# Reshaping a minibinder for an Erwinia CBM-cenC protein

The target was a CBM-cenC domain-containing protein from Erwinia tracheiphila, possibly just one domain of it.

Target sequence: MEEKIMTKNLVTNGDFENGLTGWGYSGEPPVVLKEDGISFIRIPAGTFLTQDISPLTIGGKYTFSIKAKASGGFDPNGVMSTRSYNDSTNHEIEPITGEFNVFSSIHSAKVDIKTQIFMLNQGVDQIDGVYLDITNIQFYEN

The site was a face of strands and nearby loops, addressed by a helical minibinder of 70 residues.

Starting binder: VTEEDLEFLAKMSPESQQIFRDYIKQLEKTGFDDLSEEEYELEVESFLEFMAEIEEFRRRRRRRRRRRRQ

Co-folded model of the target and the binder:
């Protein structure tokens, strides 16, 4: 039985059409760019993005999904995590230069407090100019 | 932040230490509205454990690159 499935996305401004509104970040504000009609954030090595999201339903399963690519000529290590007190799901991603690709993980909620999505560019080998470009950030109950 | 937390942090890479400092700064500005002192301490400990896990991602990637065949 196929329900019409516009599952509520708990992430606000996940496409960066409204600049950095709703986003926490480290260091200097990351740049929001628009290419071919797609708005995205470009984060340098060592920079993270966060957003606090609604309390989750204990026992619920959630999809954390992003589109990401590398830029700057090298492919960084990226992290996408769902963090709650003692209930975190950590996912390593290896985005590549070129088109945006989808990366996702499943979080099965054991607690319903202080849930945060967290994305980090871990860089690569002290190389400068290694960027993680992210857009289409979604977090929804399955 | 306790002395034990700082000792744990000191064993991490300089990159991770900076990420921690940046996170604490963010937490103090945006995430503390209703946190008790106990909840703050638990969040700090939780973040340090998280940092230890993701630091391993970087180490695994370095090992994979070194093991690549010619």

Binder helix 2 lay against target F48 and L120, while helix 3 ran from target R83 and F118 past V79 toward E92 and D125. All structures and binding outcomes here are predictions, with no experiments behind them. Each step made two changes to the template, the best binder so far.

Step 1. The binder took G to E at position 31, a loop site without steady target contact, and R to Y at 64, which had formed salt bridges with target E92 and E94. Predicted affinity did not move appreciably, and the template stayed. Y64 made no steady contact and E31 sat near like-charged target D52, but binder R61 picked up E92, perhaps compensating.

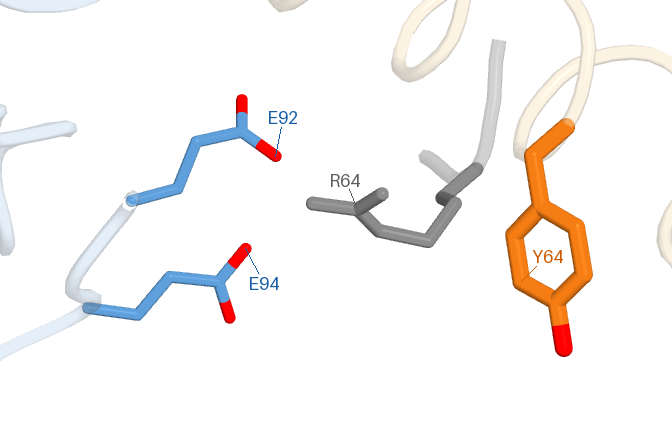
R to Y at 64 beside target E92 and E94, with the old side chain gray, the new one orange and target residues blue. These views use one predicted model apiece and draw its polar contacts as dashes; a bond that most other predictions lack is treated as absent in the text.

Step 2. Next came F to H at position 47, which had rested against target R83 and F118, and R to Q at 65, previously paired with target D125. Modelled binding was weaker than the template's. H47 kept only R83, and Q65 made no steady contact. Losing either the hydrophobic contact or the charge pair could explain it.

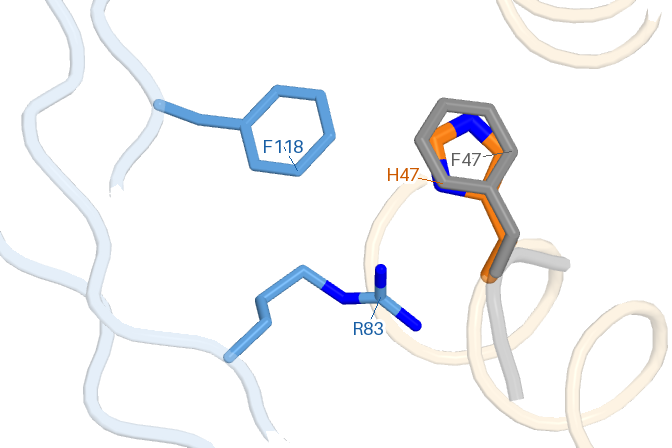
F to H at 47, with target R83 and F118.

Step 3. The changes were Y to V at position 23 and I to Q at 54. Y23 had touched target F48 and hydrogen-bonded to R83; I54 had touched target V79, its backbone bonding to Q122. Together they greatly loosened the predicted grip. The binder could not be placed reliably, so any explanation is tentative, but both helices had given up nonpolar surface.

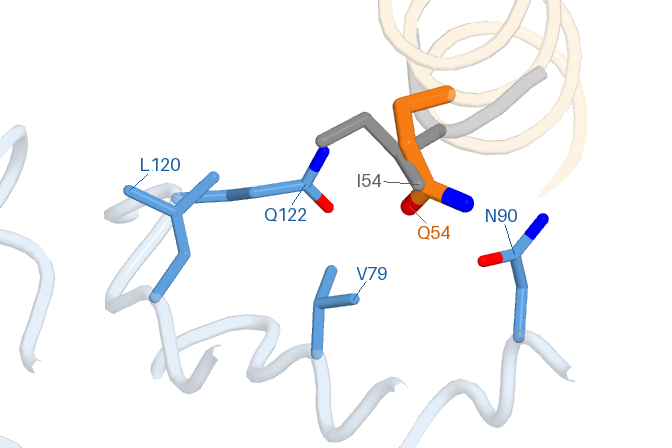
I to Q at 54, overlaid on the earlier design's pose, near target V79, N90, L120 and Q122.

Step 4. This step paired Q to F at position 26, which had hydrogen-bonded to target T50, with S to D at 46, which had grazed target R83, S84 and N86. The prediction: a better binder, and both changes entered the template. F26 covered target G24, F48 and T50. D46 formed a salt bridge with target R83, leaned on Y85 and bonded to the N86 backbone. Either the broad ring or the complementary charge may have helped.

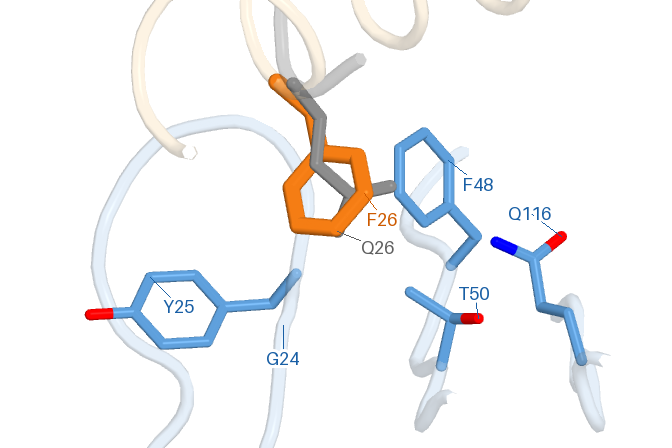
Q to F at 26, with target G24, F48 and T50.

Step 5. E to F at position 43 replaced a salt bridge to target R83, and F to Y at 57 altered a ring lying across target V79, N90, H91 and E92. In the model, this appeared to impair binding. F43 reached target S84, Y85 and Q116. Y57 kept only E92 and bonded to E94, so its hydroxyl may have drawn the ring away from V79.

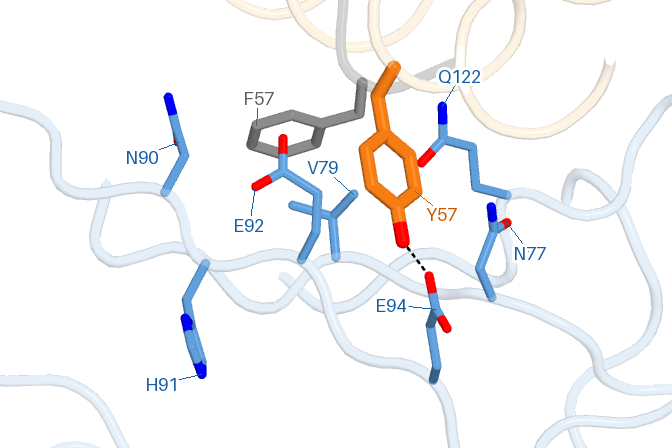
F to Y at 57, with target V79, N90, H91, E92 and E94.

Step 6. The binder took F to Y at position 26, over target G24, F48 and T50, and E to Q at 43, the partner of target R83. Computed affinity moved downward. Y26 kept the same neighbours, while Q43 turned toward target I113 and K114, making the lost salt bridge the likelier cause.

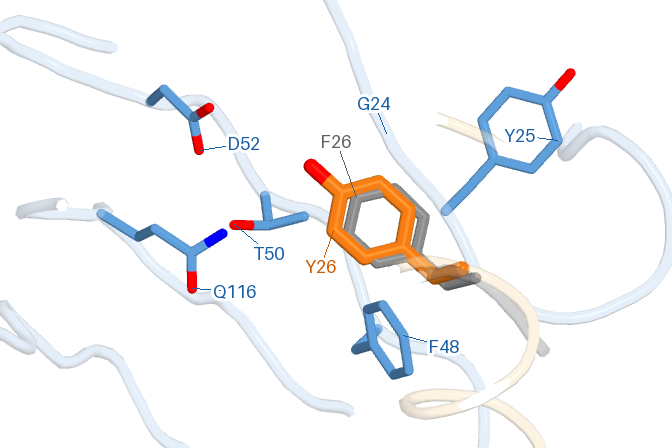
F to Y at 26, with target G24, F48 and T50.

Step 7. F to Y at position 26 returned to the same patch, now with R to S at 65, which only brushed target D125. Predicted binding was on par with the template, which was kept. Y26 again preserved the ring's contacts, and S65 had no steady partner. This pointed further toward Q43 as the problem in step 6.

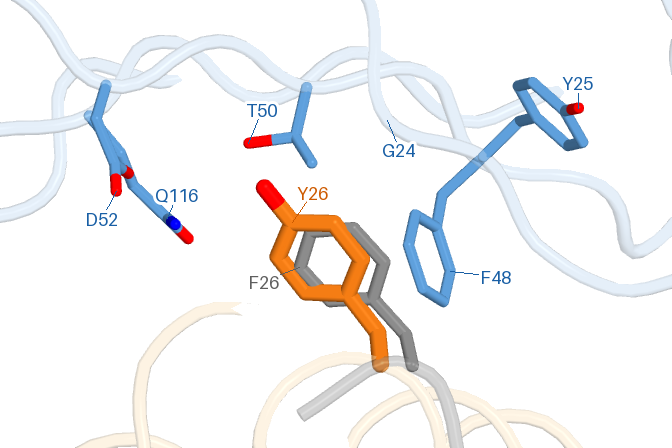
F to Y at 26, near target G24, Y25, F48 and T50.

Step 8. I to G at position 54 came with F to L at 57. Both old side chains had covered target V79 and N90, with F57 extending to H91 and E92. The pair loosened the modelled grip. The binder shifted, with G54 hardly reaching target Q122 and L57 retaining only E92. Uncovering V79 probably hurt, and glycine also tends to destabilize helices.

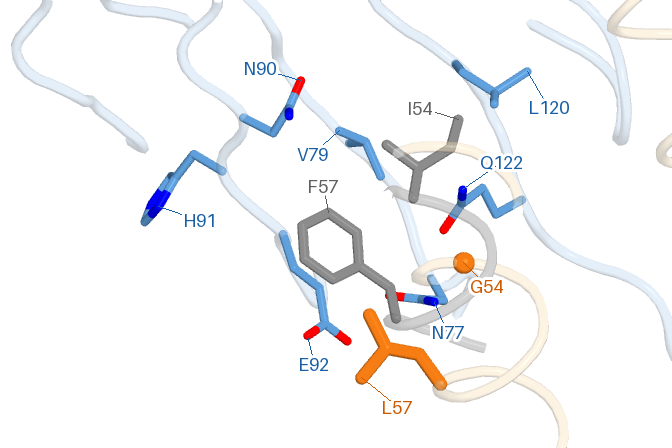
I to G at 54 and F to L at 57, with target V79, N90, E92 and Q122.

Step 9. F to Q at position 26 removed the ring over target G24, F48 and T50, while I to H at 54 replaced a contact with target V79 and N90. The predicted result: a worse binder. The pose moved, with Q26 holding only target T50 and H54 meeting V79, E92 and Q122. New hydrogen bonds apparently did not repay the lost nonpolar packing.

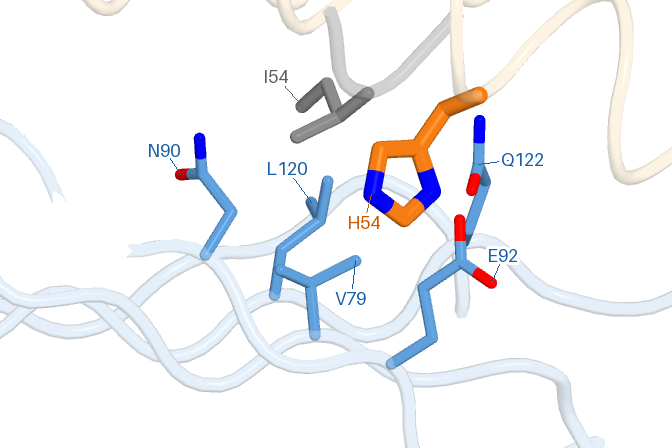
I to H at 54, with target V79, E92 and Q122.

Step 10. E to W at position 43 and D to S at 46 replaced both acids paired with target R83. Modelled binding appeared essentially unaffected, and the template stood. S46 made only glancing contact, but W43 spread across target R83, S84, Y85, K114 and Q116. Its large ring may have made up for the salt bridges.

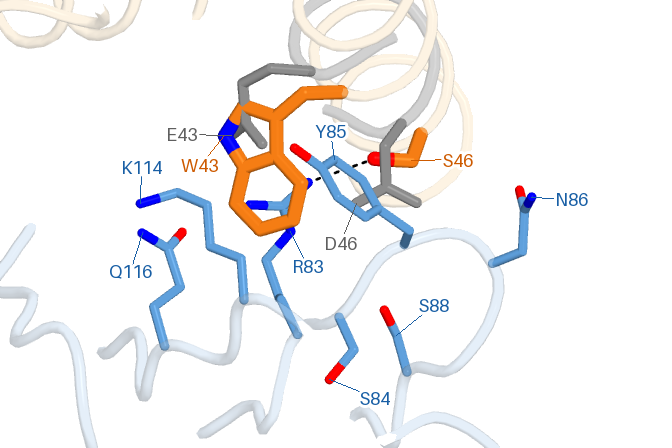
E to W at 43 and D to S at 46, with target R83, Y85, K114 and Q116.

Step 11. E to T at position 43 again removed a partner of target R83, alongside R to H at 58, which had just grazed target Q122. Predicted affinity fell. Neither new residue made much contact, and binder Y23 and F47 lost their hold on R83. Threonine probably lacked both the charge and the bulk to serve here.

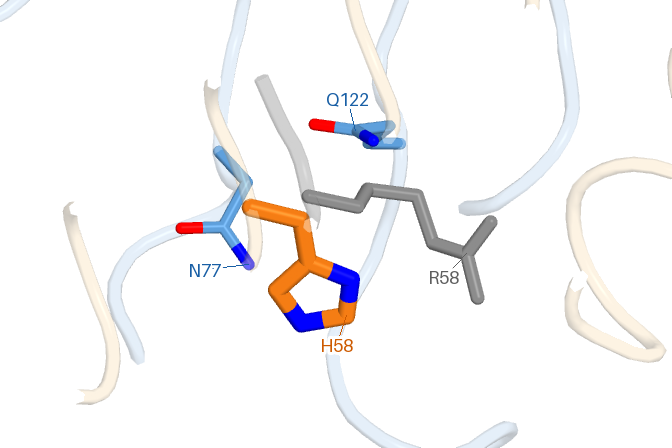
R to H at 58, with target N77 and Q122.

Step 12. The changes were D to Y at position 46, beside target R83, Y85 and N86, and F to I at 50, which had spanned target S81, R83, N90 and F118. Computed binding was far weaker than the template's. Y46 touched Y85 and N86 without the salt bridge, and I50 kept only R83. Binder Y23 also lost target F118, suggesting that the central packing had loosened.

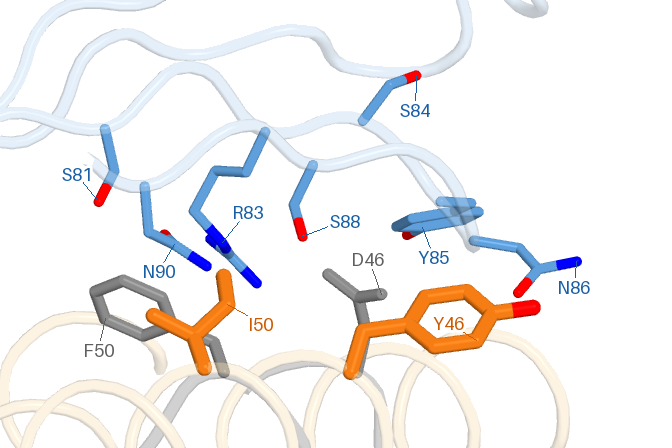
D to Y at 46 and F to I at 50, with target S81, R83, Y85, N86 and N90.

Step 13. I to L at position 19, next to target L120, came with R to F at 61, which had touched target N77 and bonded to the D75 backbone. These improved the predicted grip, and both joined the template. L19 reached target F48 as well as L120, and F61 settled against target P76, N77, E94 and V124. Both added nonpolar contact, so either could account for the gain.

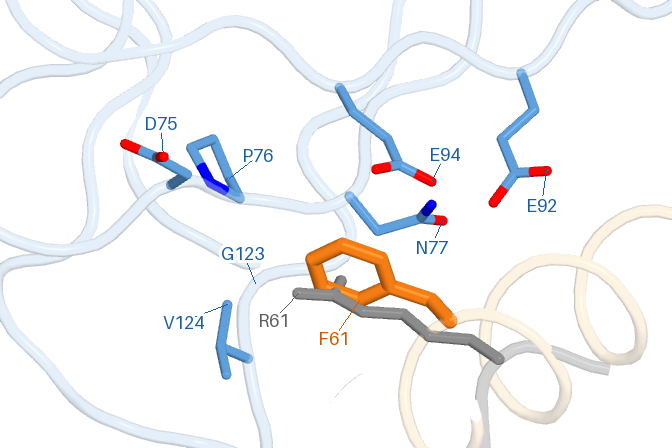
R to F at 61, with target P76, N77, E94 and V124.

Step 14. The binder took F to R at position 8, which had no steady target contact, and F to I at 57, over target V79, N90, H91 and E92. The prediction: no real change in binding, so the template remained. R8 stayed out of contact. I57 kept V79 and E92, and since Y57 and L57 had both lost V79, covering it may matter more than having a ring.

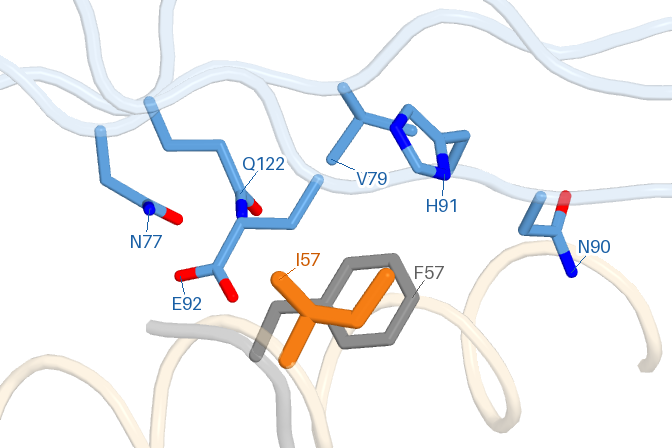
F to I at 57, with target V79, N90, H91 and E92.

Step 15. F to Y at position 32, a loop site without a steady target partner, accompanied F to L at 50, which had covered target V79, R83, N90 and F118. This appeared to impair modelled binding. Y32 remained unengaged and L50 kept only N90. As with isoleucine, the smaller side chain probably could not span the patch.

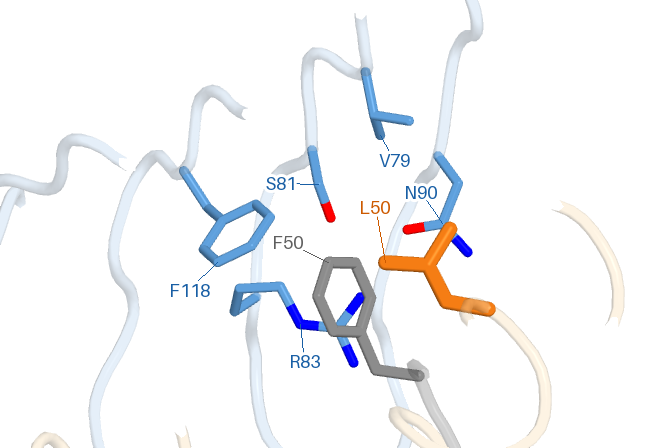
F to L at 50, with target V79, R83, N90 and F118.

Step 16. F to A at position 26 removed the ring over target G24, F48 and T50, and R to Q at 58 altered a contact with target Q122. Predicted affinity dropped sharply. A26 reached only F48, whereas Q58 kept Q122 and bonded to its backbone. The missing ring was the likelier cause, though binder F57 also slipped off target V79.

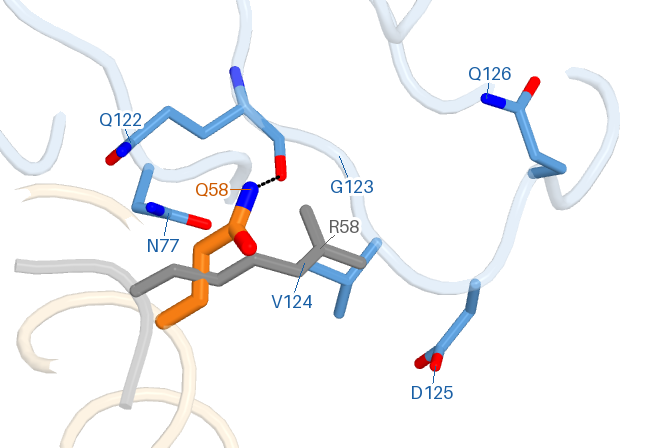
R to Q at 58, with target N77 and Q122.

The best design was the template from step 13, carrying L19, F26, D46 and F61. It was predicted to bind better than the start, with a confidently modelled interface.

Final binder: VTEEDLEFLAKMSPESQQLFRDYIKFLEKTGFDDLSEEEYELEVEDFLEFMAEIEEFRRRFRRRRRRRRQ

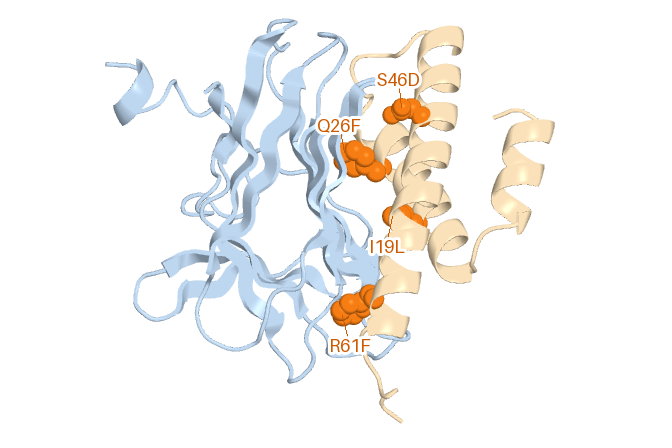
The whole final complex, with the target pale blue, the binder pale orange and side chains that differ from the start as orange spheres.

Because the changes came in pairs, individual preferences remain inferences. On helix 2, the predictions favor F or Y at position 26 over target G24, F48 and T50, with L19 and Y23 also meeting target F48. On helix 3, they favor F47 and F50 against target R83 and F118, I54 and either F or I at 57 over target V79, and F61 by target P76 and V124. Near target R83 they favor acids at 43 and 46, although W43 with S46 did about as well. Binder positions 8, 64 and 65 appeared more forgiving. The predictions argue against shrinking the rings at 26 and 50, placing glycine or polar residues at 54, and removing the charge at 43 without supplying broad packing in its place.